Recognition of a winged helix-turn-helix protein by a helical minibinder

A leucine just short of the C-terminus marks one end of the site on this target, a winged helix-turn-helix domain-containing protein from Microbacteriaceae. The site is helical and largely nonpolar, with a few threonines and charged residues. Every structure and effect on binding described here comes from computation, not experiment.

Target: MHDAISGTSRLITLRFLLENPGSTRTQLVEGSGLTPSTARIVLRELEELGYVEADVTGDRNGRPVHYAARRDVLTDDLTAFVAWMLR

Starting binder, 88 residues: SELRAIIEALEAVLEVAKNSGPTLDEAFAVLDEAHEKKRGEMSEEDYQLAKDLSRYAVDLIYGRAKSNAEIVAMLEKHIKELKVVLNQ

Co-folded model of the target and the binder:
Amino acid sequence: MHDAISGTSRLITLRFLLENPGSTRTQLVEGSGLTPSTARIVLRELEELGYVEADVTGDRNGRPVHYAARRDVLTDDLTAFVAWMLR
Amino acid sequence: SELRAIIEALEAVLEVAKNSGPTLDEAFAVLDEAHEKKRGEMSEEDYQLAKDLSRYAVDLIYGRAKSNAEIVAMLEKHIKELKVVLNQ
């Protein structure tokens, strides 16, 4: 089990959500081949950075969260985004 | 490094854009050729990441810019910023 998040995993997640806005973590896992653990960590990182938005009105207790990539934020922060992906 | 490869590929697109108005697909072809020249200099995984990020960066720029002049300006801005990151 790798515990480090690679740039490839981050890019896979963003690409999936750009193509499939409103997807749940389960749909991401099923569609991308990421492990559930990696998907959870990557989604949290992307949400914290503002690159992905979650349906924050959804009750996280027992309700699926729906995610979408924020193209506007990625474009506004392009240099920082690229640098972060290579960290 | 991946960052150096990305900067060089974006510089290749910038040079083409200054002399013509490439379509997005033409810009992608320029990026791919630039990255191919560096293919043995890093792992296949790192190479693919750098190439994919370059394509995403150009796609984002083309989606925002309303003219070729704006594409050039955005490329110049971000290349300059990425070079600062590279030198830290």

The binder meets the site through helices 3 and 4, while helix 1 touches that leucine, the target's Leu86. All mutations are in the binder, and each design is built on and compared with the working design, the best so far.

Design 1. With E81D, predicted binding goes down. In helix 4, the binder's Glu81 hydrogen-bonds to the target's Thr79, whereas the shorter aspartate only touches it. The lost bond may contribute, but one substitution cannot establish that. The starting binder remains the working design.

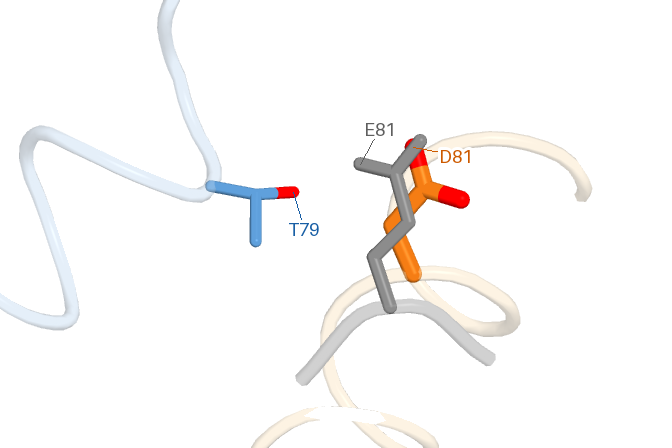
E81D beside the target's Thr79, with the old side chain gray, the new one orange and target residues blue. Dashes in these pictures mark polar contacts in a single prediction; some don't hold up in repeat predictions, and the text doesn't count them.

Design 2. Consider L49F, which is predicted to improve binding. In helix 3, the binder's Leu49 touches the target's Gly7 and Leu86, and phenylalanine adds Thr8, Leu11 and Met85. Glycine has no side chain, which plausibly leaves room for a broad ring. The binder's Leu53 also gains the target's Val82, and its Tyr56 forms a hydrogen bond to the backbone of target Leu14. L49F enters the working design.

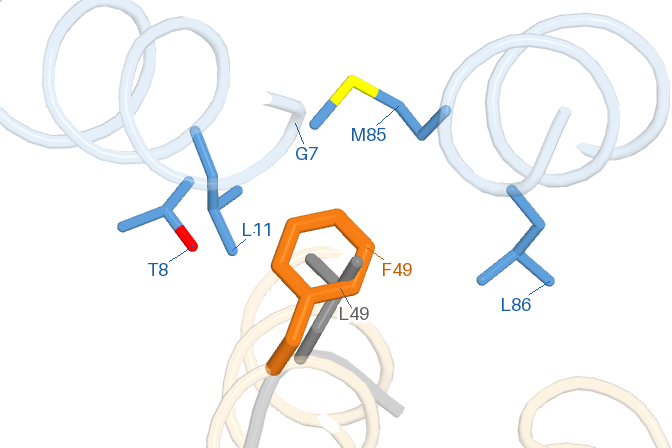
L49F with the target's Gly7, Thr8, Leu11, Met85 and Leu86.

Design 3. For L3Y, the prediction is a loss of affinity. Tyrosine keeps this helix 1 position against the target's Leu86 and also reaches Ala83, while the binder's Tyr56 loses its hydrogen bond. The contacts give no clear cause, though the bulky ring may disturb how the binder sits. Leu3 stays.

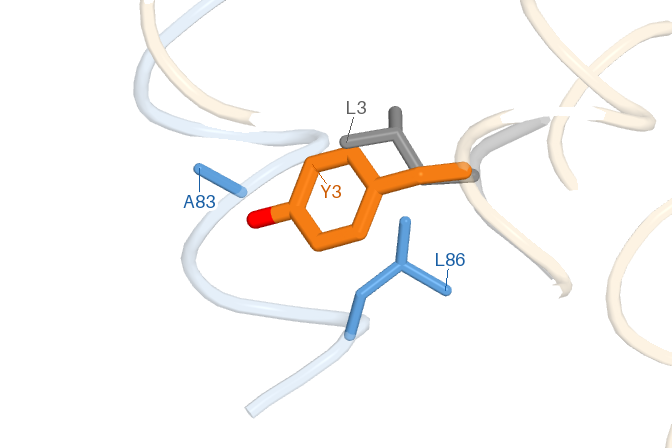
L3Y with the target's Ala83 and Leu86.

Design 4. For modelled binding, F49M is very harmful. Methionine holds the target's Gly7, Thr8 and Leu11 but lets go of Met85 and Leu86. The binder's Ile6 and Leu53 also lose the target's Leu86 and Val82, respectively. A narrow, flexible chain apparently cannot bridge the two target helices as the ring does. Phe49 stays.

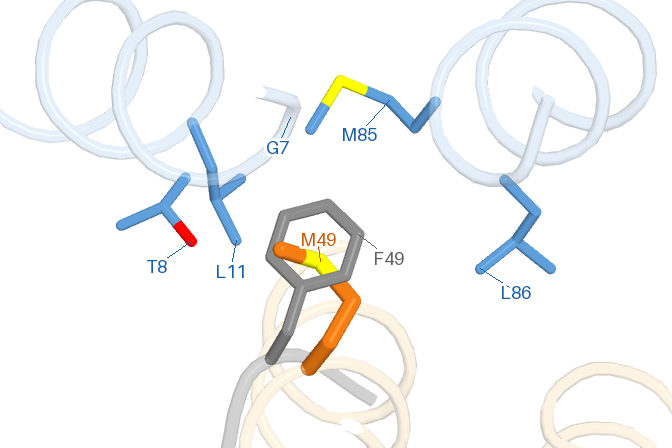
F49M with the target's Gly7, Thr8, Leu11, Met85 and Leu86.

Design 5. With R64E, expected binding goes down. The binder's Arg64, in helix 3, forms a salt bridge with the target's Asp76 and a hydrogen bond to the backbone of Asp72. Glutamate touches the target's Arg71 and Thr75 but makes neither bond, and the binder's His78 loses its hydrogen bond to target Thr79. A negative charge probably suits this acidic stretch poorly, and Arg64 is retained.

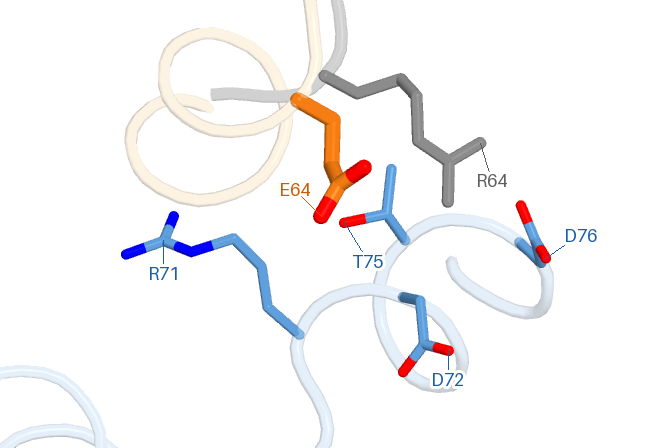
R64E with the target's Arg71, Asp72, Thr75 and Asp76.

Design 6. Consider E81N, which leaves predicted binding about where it was. Like aspartate, asparagine touches the target's Thr79 without a hydrogen bond, so losing that bond cannot alone explain design 1. A shortened side chain may be better tolerated here when it is uncharged. The working design keeps Glu81.

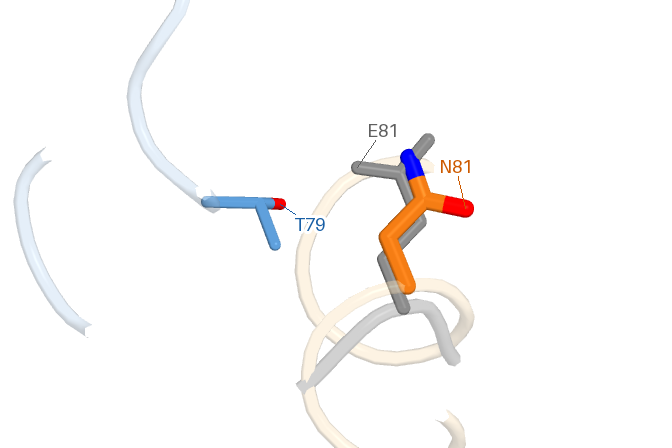
E81N with the target's Thr79.

Design 7. For L53M, the prediction is a large loss of affinity. The binder's Leu53, in helix 3, nestles among the target's Leu11, Phe81, Val82, Met85 and Leu86. Methionine gives up only Leu86, but the binder's Ile6 loses it too, Phe49 loses target Leu11, and Tyr56 loses its hydrogen bond. Leucine's branched shape seems to seat its neighbors as well as itself, and it stays.

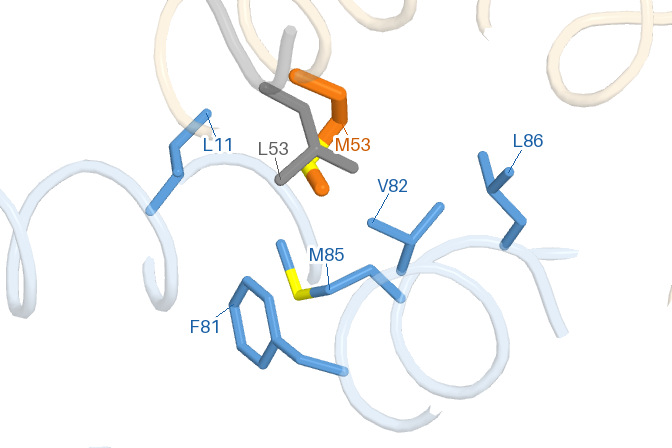
L53M with the target's Leu11, Phe81, Val82, Met85 and Leu86.

Design 8. For computed binding, D52M+L53Y is very harmful. The pair removes the salt bridge from the binder's Asp52 to the target's Arg15 and puts a large phenol in Leu53's nonpolar niche. No reliable bound arrangement emerges, so the new contacts are unknown. Either change could be responsible, and neither is kept.

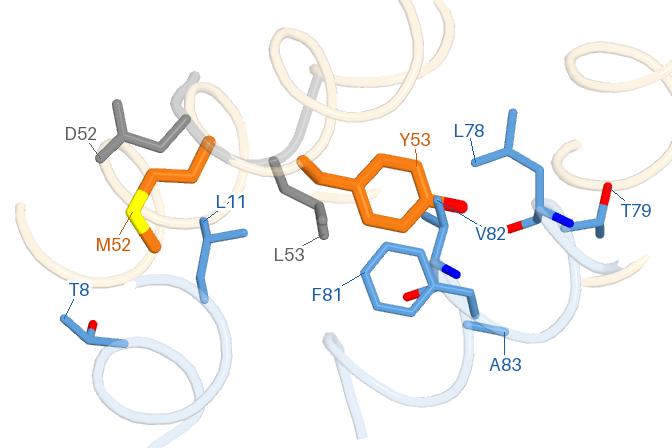
D52M+L53Y laid onto the earlier design's pose, with the target's Thr8, Leu11, Leu78, Thr79, Phe81, Val82 and Ala83.

Design 9. With I6F+H78F, predicted binding goes up. In helix 1, the binder's Phe6 keeps isoleucine's contact with the target's Leu86 and adds Val82. In helix 4, Phe78 stays against the target's Leu78, trades histidine's hydrogen bond to Thr79 for simple contact, and also reaches Val82. The rings thus cover a valine that the binder's Leu53 now leaves, though this design cannot say which matters more. Both enter the working design.

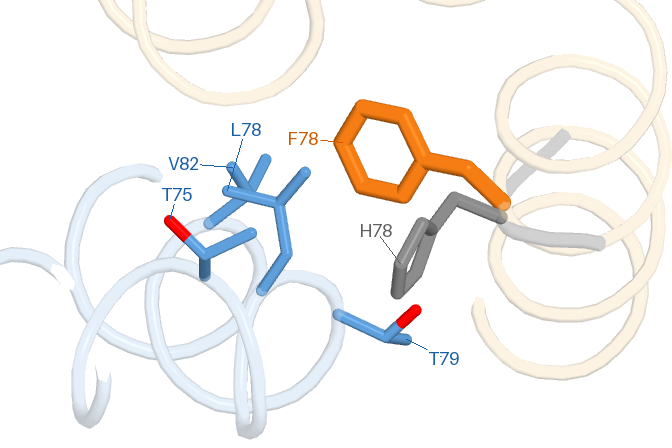
H78F with the target's Thr75, Leu78, Thr79 and Val82.

Design 10. Consider Y56F, which is expected to improve binding. In helix 3, either ring lies against the target's Leu11, Leu14, Arg15, Leu18, Leu74 and Phe81, but the hydrogen bond to the Leu14 backbone disappears with the hydroxyl. In such nonpolar surroundings, that bond may not repay the cost of stripping water from a polar group. Y56F is carried forward.

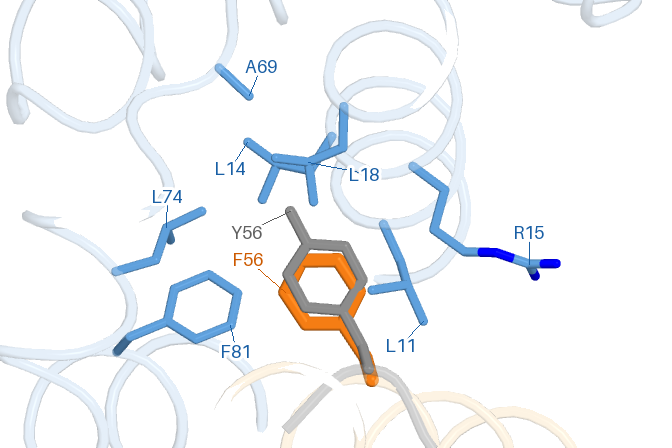
Y56F with the target's Leu11, Leu14, Arg15, Leu18, Ala69, Leu74 and Phe81.

Design 11. For L3V, the prediction is little change in affinity. Valine still touches the target's Leu86. The binder's Glu2 and Phe49 lose that residue and its Ala57 loses target Leu78, but its Leu82 and Leu86 gain target Ala83, and the two chains' Leu86 residues meet. These shifts appear to balance, and Leu3 stays.

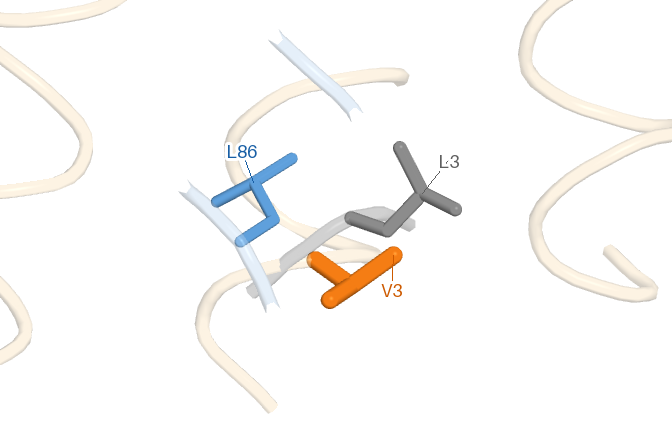
L3V with the target's Leu86.

Design 12. For modelled binding, F49K+R64V is very harmful. The binder's Lys49 hydrogen-bonds to the backbone of target Met85 and touches Leu86, but abandons Gly7, Thr8 and Leu11. Val64 gives up arginine's bonds to the target's Asp72 and Asp76 for a backbone hydrogen bond to Arg71 and contact with Leu74 and Thr75. The binder's Phe56 also slips from target Leu14 and Arg15. Both mutations remove features that earlier designs favor, so their shares are unclear, and both are dropped.

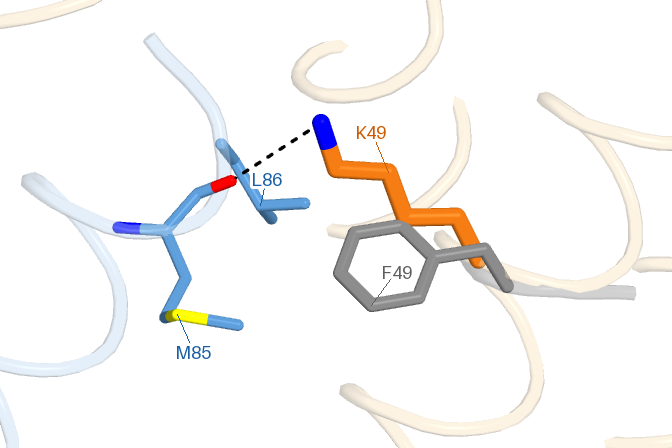
F49K with the target's Met85 and Leu86, the old binder laid onto the new pose.

Design 13. With A57P+E81T, computed binding falls sharply. The binder's Pro57 still touches target Leu78, and its Thr81 touches target Thr79 without a hydrogen bond. Elsewhere, the binder's Leu3, Leu53 and Arg64 lose their links to the target's Leu86, Phe81 and Asp72, respectively. Proline lacks the backbone NH that a helix needs and may distort helix 3, but its effect is not isolated. Neither mutation is kept.

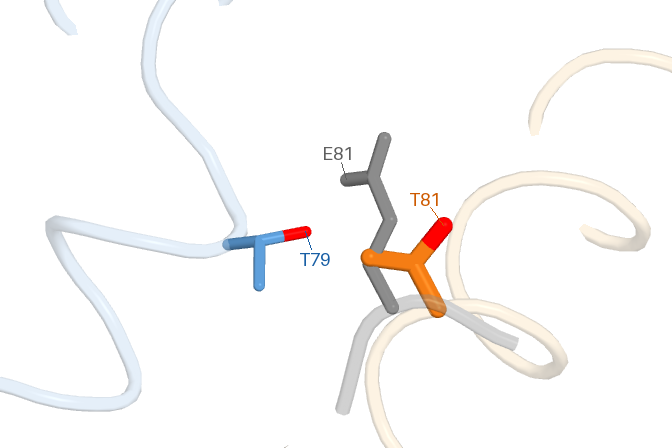
E81T with the target's Thr79.

Design 14. Consider F78H, which barely alters predicted binding. The restored histidine regains its hydrogen bond to the target's Thr79 and loses Val82. The two rings seem interchangeable here, which suggests that I6F supplied most of the gain in design 9. The working design keeps Phe78.

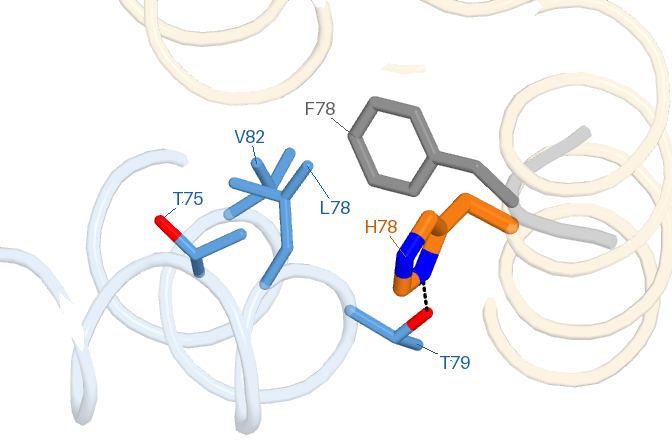
F78H with the target's Thr75, Leu78, Thr79 and Val82.

Design 15. For F6I+L53D, the prediction is a large loss of affinity. The binder gives up the ring covering the target's Val82 and Leu86, and places a carboxylate where Leu53 met target Leu11, Phe81, Met85 and Leu86. No dependable complex is modelled. Burying a charge is the likelier cause, since earlier designs dock with Ile6, but the mutations are not separated. Both are discarded.

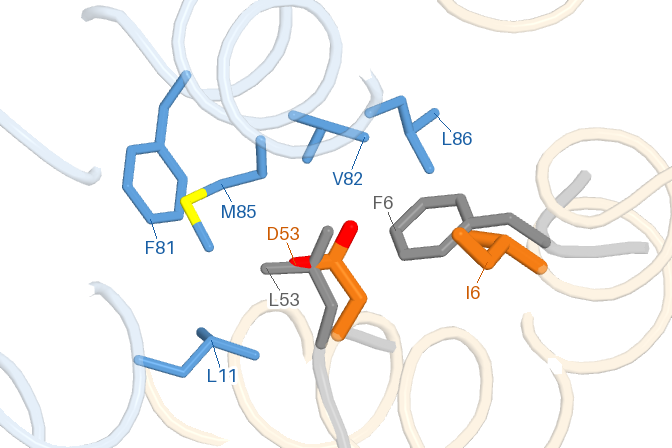
F6I+L53D with the target's Leu11, Phe81, Val82, Met85 and Leu86.

Design 16. For expected binding, L3M is of little consequence. Methionine touches the target's Leu86 and extends to Arg87, and the binder's helix 4 gains contact with target Ala83 and a backbone hydrogen bond to Arg87. As with valine, the binder's Phe49 and Ala57 lose the target's Leu86 and Leu78, respectively, and the changes seem to cancel. Leu3 stays.

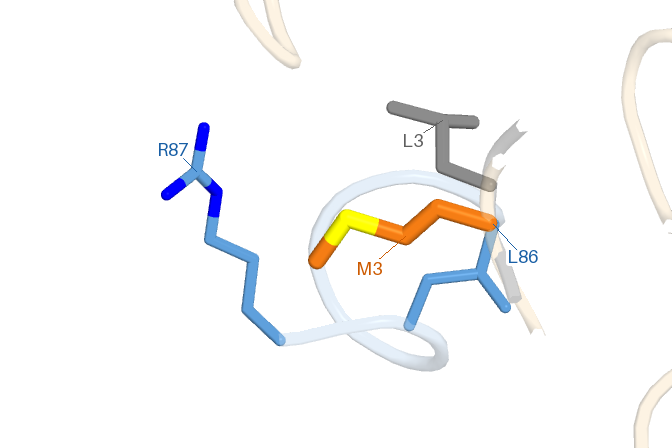
L3M with the target's Leu86 and Arg87.

The best binder is design 10, which carries I6F+L49F+Y56F+H78F. It is predicted to bind far better than the start, and its interface is modelled with confidence.

Final binder: SELRAFIEALEAVLEVAKNSGPTLDEAFAVLDEAHEKKRGEMSEEDYQFAKDLSRFAVDLIYGRAKSNAEIVAMLEKFIKELKVVLNQ

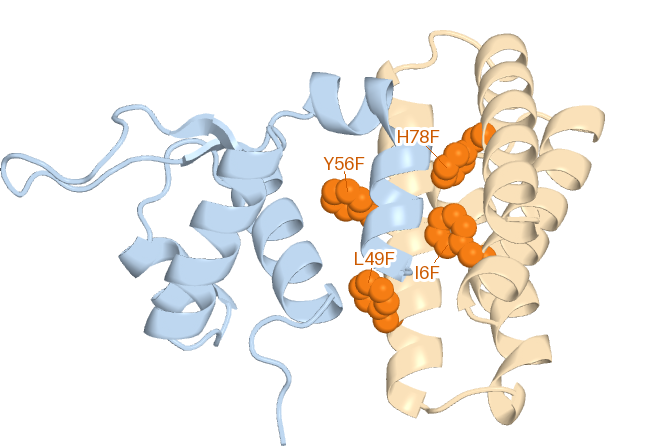
The final complex, with the target pale blue, the binder pale orange and the side chains that differ from the start as orange spheres.

The predictions favor a binder that covers the target's nonpolar face with closely fitting side chains. Phenylalanine at binder position 49 spans the target from Gly7 to Leu86, and at 56 it suits the patch around target Leu14 better than tyrosine. Between them, position 53 favors leucine. A further phenylalanine at 6 probably helps by covering target Val82 and Leu86, and arginine at 64 complements target Asp76. There is more latitude at binder position 78 (histidine or phenylalanine), 81 (glutamate or asparagine) and 3 (leucine, valine or methionine).

The predictions argue against methionine at binder positions 49 or 53, tyrosine at 3, glutamate at 64 and aspartate at 81. Less certainly, because they appear only in paired mutations, they also discourage charge at 49 or 53, tyrosine at 53 and proline within helix 3.